Mutating a minibinder against the acyl-CoA thioesterase FadM

The target, FadM from Pseudoteredinibacter: MESTIPVGKDDVNLAGHVDNVVLYRWFNEQRLELFDTVSQRRGKAFVPPYVKTELQFKREVFDHEAVKIELELTHTGNRSFQLYQVLRQDGDICATCETVAVNFCTETQEVIALDESLKALLAELL

The starting binder, 64 residues long: DQRELEERIFEILEKEYHDEVASIFIYYMPDGSTIIILKDADDFTLTFIVLSKEGEVTVERFTK

Backbone model:
Amino acid sequence: MESTIPVGKDDVNLAGHVDNVVLYRWFNEQRLELFDTVSQRRGKAFVPPYVKTELQFKREVFDHEAVKIELELTHTGNRSFQLYQVLRQDGDICATCETVAVNFCTETQEVIALDESLKALLAELL
Amino acid sequence: DQRELEERIFEILEKEYHDEVASIFIYYMPDGSTIIILKDADDFTLTFIVLSKEGEVTVERFTK
Repeated sequence: MESTIPVGKDDVNLAGHVDNVVLYRWFNEQRLELFDTVSQRRGKAFVPPYVKTELQFKREVFDHEAVKIELELTHTGNRSFQLYQVLRQDGDICATCETVAVNFCTETQEVIALDESLKALLAELL
Repeated sequence: DQRELEERIFEILEKEYHDEVASIFIYYMPDGSTIIILKDADDFTLTFIVLSKEGEVTVERFTK
């Protein structure tokens, strides 16, 4: 799954780069887009709670070019999964975000196994 | 809910971010609290933040 985000003058600080807190928001918004799509496709809410999020900042992001964020499913456990996002500008990696989440069923209030239909849907979208 | 929690985390990060921050670690604890750790490029902890389940924020800042 890939998102392209235009970078405008309102996104940068006085030094001319995007503050890393804005990159955190863009990573979060892309994950929400994925979850909303899964929810729509299966007709049932998908709102996985997070266990951890880790961000690394490698290069400054400027307003001369849009950024691209690629989102991958890098690991599946029995009841958990890992997402990995890479933010690029001009082909350069500027930031990364790792997110670990669990499959929480709101109907039963339990963390449940990733079934094959959910895994197949995630593989299709990612 | 997770969306509201992420917005609260963003507000905290807006206050605490500075240019020395090279990484952010966020741990979502089973008791409903959230731990946020800001580190520099040398893996030194700059800031340690606890957001309680009730919404209270504590911040500890370190200098080298």

The site has two parts. Target residues Val51 to Phe57 form a strand that pairs, through backbone hydrogen bonds, with the binder's first strand at Ala22, Ile24, Ile26 and Tyr28. Beside it, a helical stretch of the target presents Val21, Tyr24, Arg25 and Asn28 to the binder's first helix, which also reaches the target's loop residue Tyr50.

All structures here, and all verdicts on whether a mutation helps, harms or preserves binding, come from computation rather than measurement. Each candidate is made by mutating the best design so far, initially the starting binder.

1. What does histidine in place of Ile24 do, given that this strand residue pairs with target Leu55 and rests against that leucine and Phe57? Predicted affinity falls sharply. The candidate cannot be placed reliably on the target, so it has no new contacts to inspect. A polar ring is probably a poor match for those greasy target side chains.

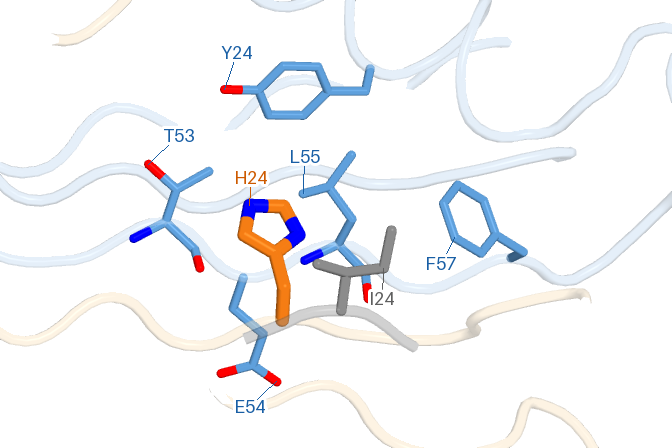
Histidine (orange) in place of Ile24 (gray), laid onto the earlier design's pose, with target Tyr24, Leu55 and Phe57 in blue. Dashes in these pictures mark polar contacts in a single prediction; only those that persist from model to model count as bonds in the text.

2. Binder Tyr28 lies against target Tyr50, Val51 and Lys52 and hydrogen bonds to Thr53; how does tryptophan fare in its place? Computed binding is about the same, and tyrosine stays. Tryptophan keeps those neighbours and the backbone pairing, but now packs against target Thr53 without the hydrogen bond. Binder Glu6 also loses its bond to target Tyr24. The added packing may offset these losses.

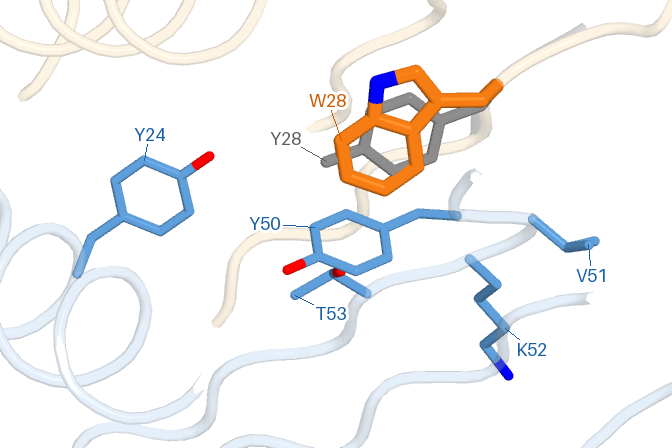
Tryptophan in place of Tyr28, with target Tyr24 and Tyr50 to Thr53.

3. What about valine in place of Ile24, against target Leu55 and Phe57? The modelled interaction gets weaker. Valine still pairs and packs with Leu55 but no longer reaches Phe57, and binder Gln2 and Glu6 lose packing too. Valine is hydrophobic and branched like isoleucine, but one carbon smaller, which suggests that reach matters here.

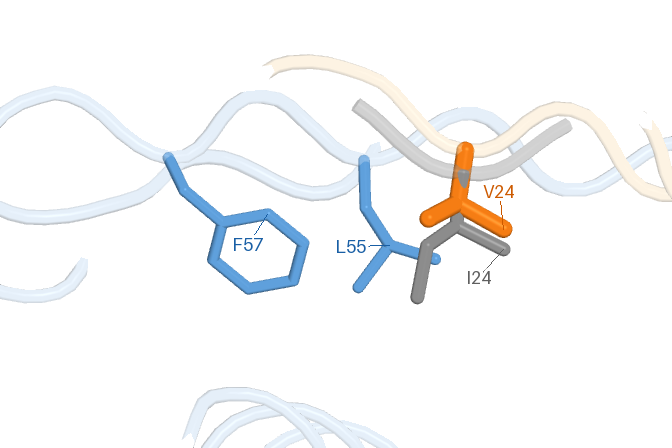
Valine in place of Ile24, with target Leu55 and Phe57.

4. What follows from leucine in place of Ser23, a strand residue that only grazes target Leu55, Gln56 and Phe57? The mutation is predicted to diminish binding greatly, and no trustworthy bound arrangement emerges. Serine's light contacts do not explain this, though there may be little room for a larger side chain.

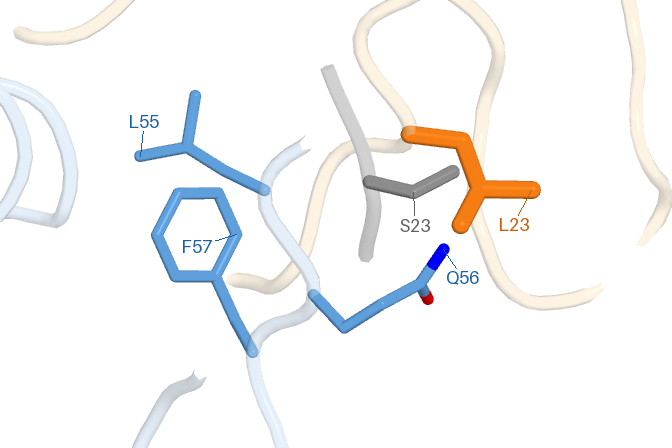
Leucine in place of Ser23, overlaid on the earlier pose beside target Leu55, Gln56 and Phe57.

5. How does the binder respond to isoleucine in place of Ser23 together with tyrosine in place of Ile24, both next to target Leu55 and Phe57? Computed binding goes far down, and the binder's position becomes uncertain. Extra bulk may disturb the strand pairing, but the effects of the two mutations cannot be separated.

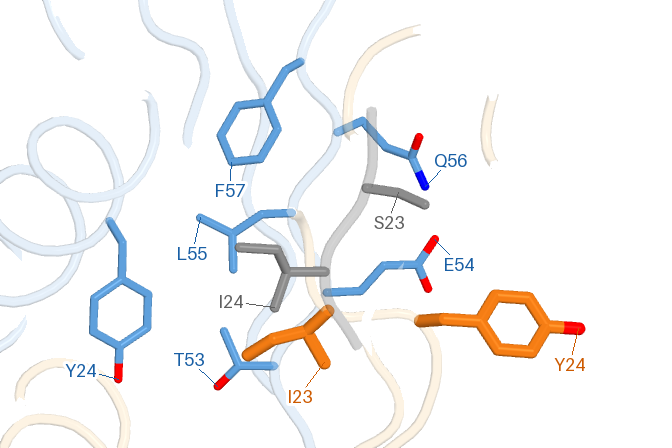
Isoleucine in place of Ser23 and tyrosine in place of Ile24, on the earlier pose, with target Tyr24 and Thr53 to Phe57.

6. Binder Asp19, in a loop, lies near the like charge of the target's own Asp19. What comes of alanine in its place, plus aspartate in place of the lightly engaged Ser23? Predicted affinity is much lower, with no dependable model of the complex. Removing a repulsion would ordinarily help, so suspicion leans toward aspartate, a poor strand former, although neither mutation is tested alone.

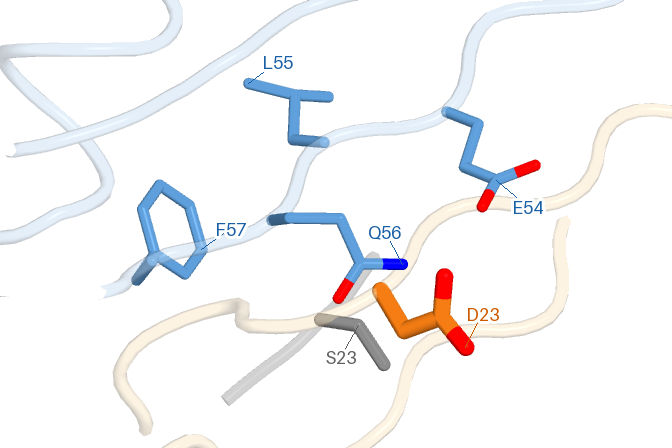
Aspartate in place of Ser23, superimposed on the earlier pose, with target Glu54 to Phe57.

7. Binder His18, in a loop, has no lasting target contact, while Phe25 lies against target Glu54. What happens with asparagine in place of His18 and histidine in place of Phe25? Predicted affinity rises, and both mutations are carried forward. Asn18 remains unengaged, and His25 meets the same glutamate. A polar ring plausibly suits an acidic neighbour better than phenylalanine does, but either mutation could be responsible.

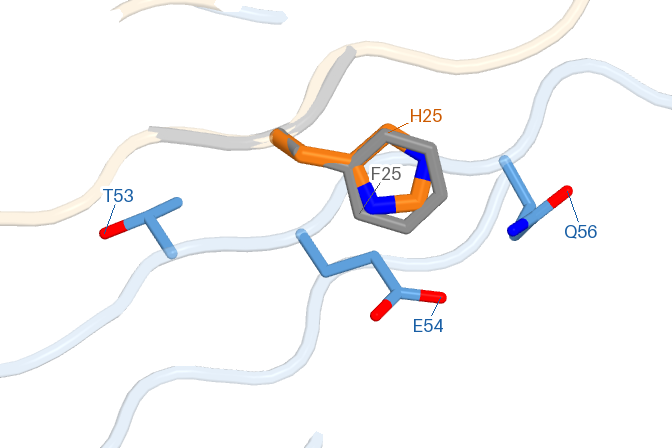
Histidine in place of Phe25, with target Thr53, Glu54 and Gln56.

8. Glu6, on the binder's helix, hydrogen bonds to target Tyr24 and touches Asn28 and Tyr50. What is the effect of tyrosine in its place, with valine in place of Tyr28, which spans target Tyr50 to Thr53? The modelled interaction gets much weaker. Tyr6 hardly reaches target Tyr24, and Val28 contacts only target Val51. Binder Ile9, Phe10 and Leu13 each lose some packing while Glu7 and Glu14 gain contacts, suggesting that the pair of mutations shifts the helix.

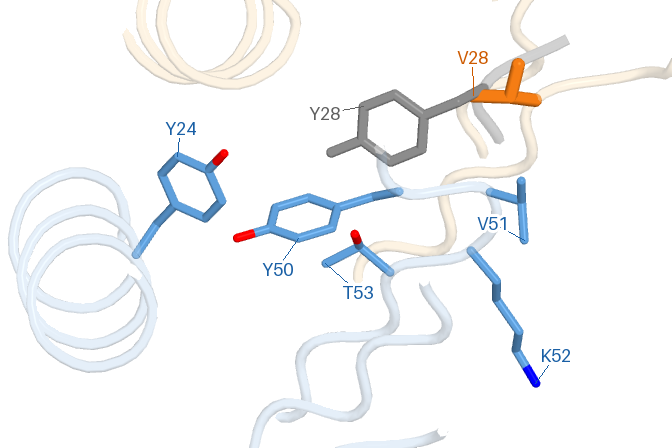
Valine in place of Tyr28, with target Tyr24 and Tyr50 to Thr53.

9. Near the binder's end, Thr63 makes no consistent contact with the target; what does serine do in its place? Predicted affinity holds roughly level, so threonine is retained. Serine is equally uninvolved. A hydrogen bond from binder Gln2 to the backbone of target Tyr50, seen in the starting design, reappears without evident benefit.

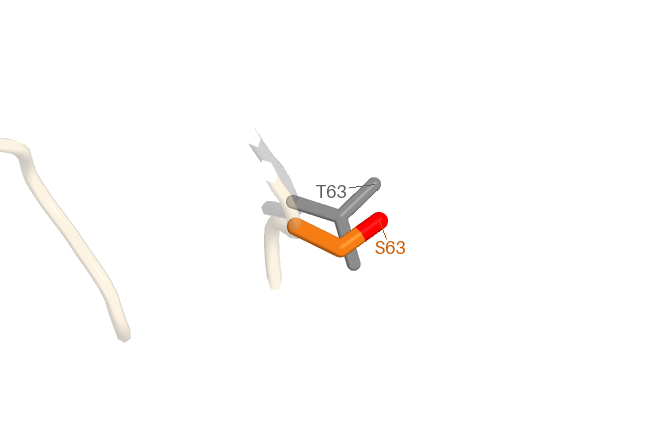
Serine in place of Thr63, with no target residue near enough to draw.

10. How does leucine fare in place of Ala22, whose backbone pairs with target Phe57? Computed binding goes down. The pairing survives, and binder Gln2 regains its bond to target Tyr50, but the larger side chain finds no packing on the target. These contacts leave the decline unexplained.

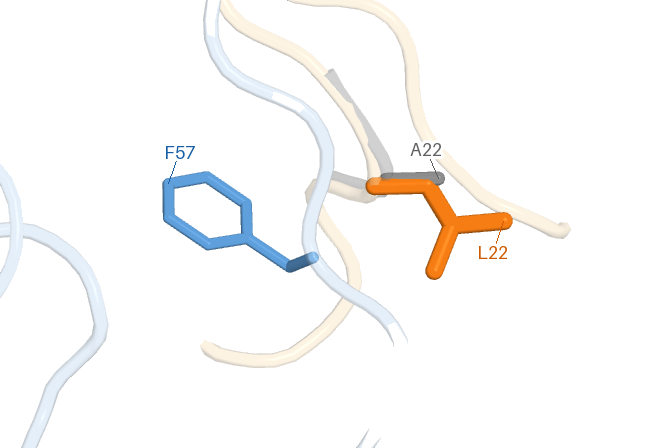
Leucine in place of Ala22, beside target Phe57.

11. Leu13, on the binder's helix, sits against target Val21 and Tyr24, while the binder's own Val21, in a loop, brushes target Asn20 and Phe57. What results from tryptophan in place of Leu13 and phenylalanine in place of Val21? The pair is predicted to diminish binding severely. Trp13 keeps leucine's partners and adds target Asn20 and Phe57, which Phe21 also engages, but binder Tyr17 loses its hold on Asn20. The large rings may crowd this corner; added contact need not mean a better fit.

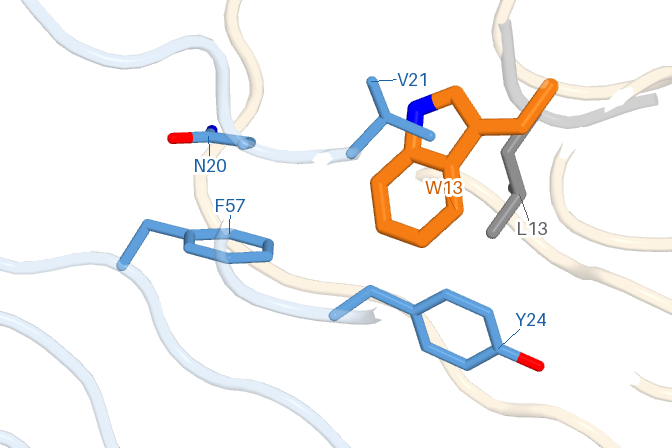
Tryptophan in place of Leu13, with target Asn20, Val21, Tyr24 and Phe57.

12. In the best design so far, Ser23 rests against target Gln56; what does threonine do in its place? Predicted affinity falls steeply. Threonine only skims target Glu54, Leu55 and Phe57, and binder Tyr17 loses its hydrogen bond to target Asn20. Every replacement tried here is larger than serine, so a tight limit on size is a reasonable inference.

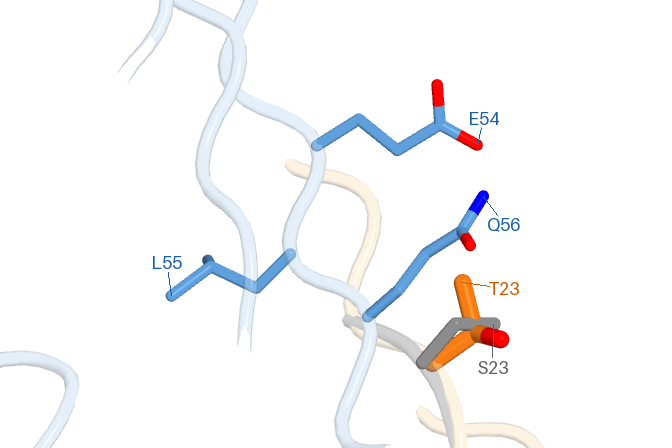
Threonine in place of Ser23, with target Glu54, Leu55 and Gln56.

13. Binder Tyr27 lies along target Lys52, and Tyr28 contacts target Tyr50 to Thr53. What comes of tryptophan in place of Tyr27 and aspartate in place of Tyr28? The modelled interaction gets far weaker. Trp27 still meets the lysine. Asp28 keeps its backbone pairing, but packs only against target Tyr50 and lacks the bond to Thr53. Losing the ring at position 28 seems the likelier cause, though this candidate does not isolate it.

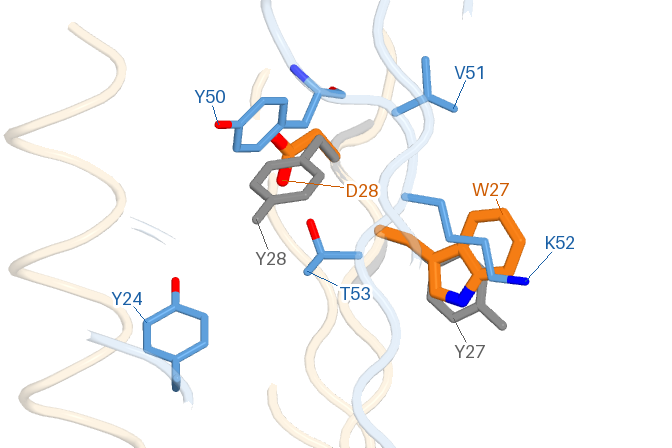
Tryptophan in place of Tyr27 and aspartate in place of Tyr28, with target Tyr24 and Tyr50 to Thr53.

14. What happens with asparagine in place of Tyr17, a loop residue that touches and hydrogen bonds to target Asn20? The mutation is predicted to boost binding and joins the best design so far. Asn17 settles against target Val21, while the binder's Val21 gains a backbone hydrogen bond to target Asn20. The smaller side chain may let the loop sit more closely.

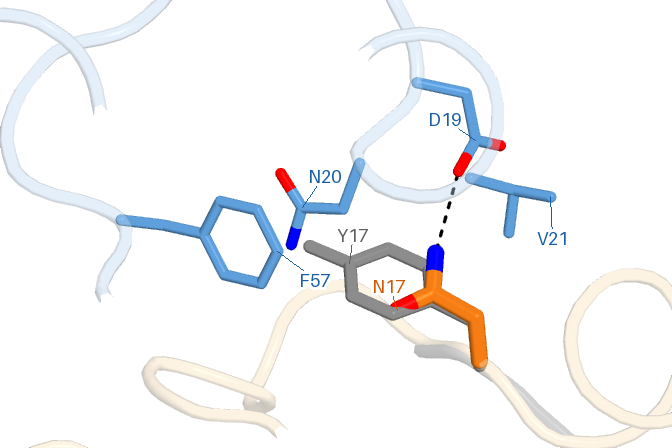
Asparagine in place of Tyr17, with target Asp19, Asn20, Val21 and Phe57.

15. What is the effect of lysine in place of Arg61, on the binder's fourth strand and without a regular target partner? Computed binding is essentially unchanged, and arginine stays. Lysine preserves the charge and likewise finds no partner, which may be why. A salt bridge forms between binder Arg3 and target Asp36, to no apparent advantage.

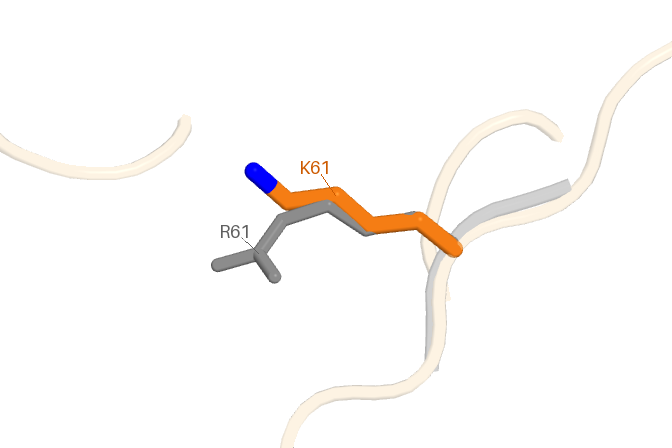
Lysine in place of Arg61, with no target residue close enough to show.

16. Phe48, on the binder's third strand, has no persistent target contact; how does lysine fare in its place? Predicted affinity is higher, and the mutation is kept. Lys48 does not engage the target either, so the contacts offer no explanation. An effect on the binder's own fold or overall charge is possible.

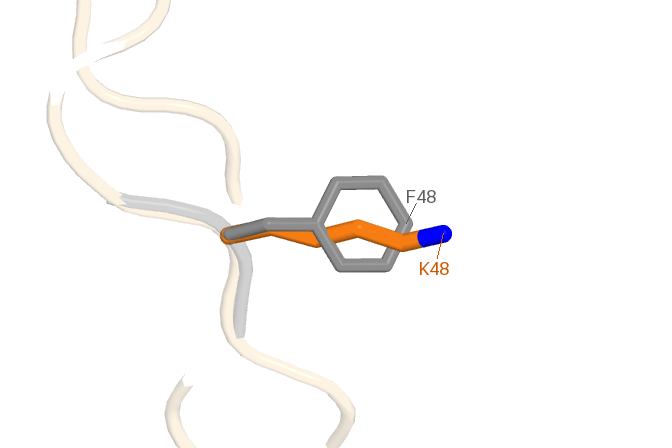
Lysine in place of Phe48, with no target residue within drawing range.

17. What follows from glutamine in place of Tyr27, which leans on target Lys52? The modelled interaction is about as strong as before, and tyrosine remains. Glutamine makes only glancing contact with target Val51 and Lys52, while binder Tyr28 gains packing against target Thr53. The ring at position 27 appears dispensable.

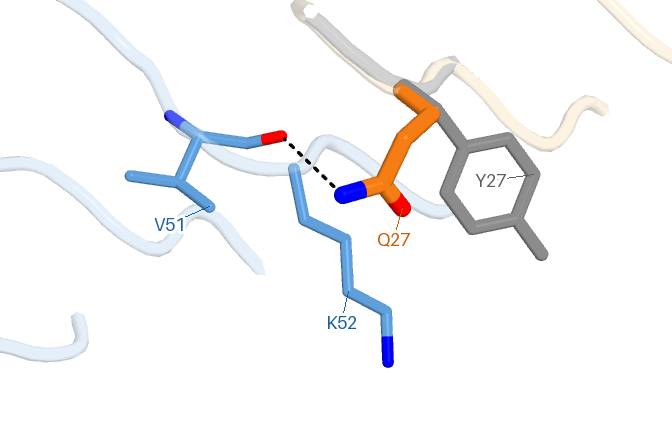
Glutamine in place of Tyr27, with target Val51 and Lys52.

The best design overall is candidate 16, with asparagine in place of both Tyr17 and His18, histidine in place of Phe25 and lysine in place of Phe48. Its predicted affinity is far higher than the starting binder's, and its interface is modelled with confidence.

Its sequence: DQRELEERIFEILEKENNDEVASIHIYYMPDGSTIIILKDADDFTLTKIVLSKEGEVTVERFTK

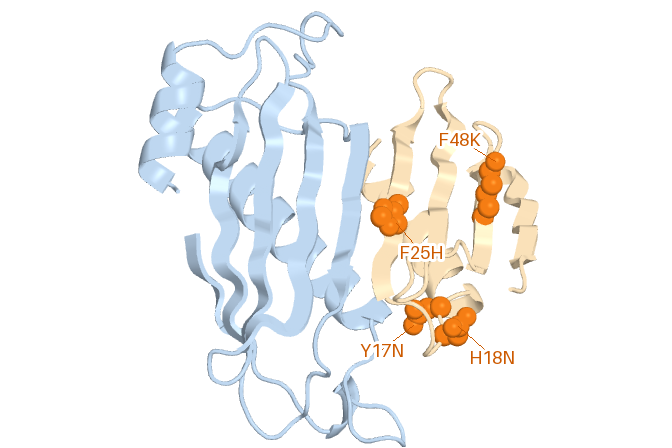
The whole final complex, with the target pale blue, the binder pale orange and side chains that differ from the start as orange spheres.

Against this target, the predictions favor a binder strand that pairs with target Phe57, Leu55, Thr53 and Val51 through binder positions 22, 24, 26 and 28. They prefer small residues at 22 and 23, namely alanine and serine, and isoleucine at 24, hydrophobic and long enough to reach target Phe57. Position 28 suits a large aromatic, either tyrosine or tryptophan. Position 27 tolerates glutamine, and histidine at 25, beside target Glu54, is favored in combination with Asn18.

On the binder's helix, the favored design keeps hydrophobic Ile9, Phe10 and Leu13 over the patch formed by target Val21, Tyr24 and Arg25, with binder Gln2 and Glu6 supplying hydrogen bonds. Asparagine is preferred to tyrosine at loop position 17, and lysine to phenylalanine at 48, outside the interface. The predictions argue against extra bulk at 22 or 23 and a shorter or polar residue at 24. Less certainly, since these mutations come only in pairs, they also discourage tyrosine at 6, large rings at 13 and 21, and giving up the ring at 28.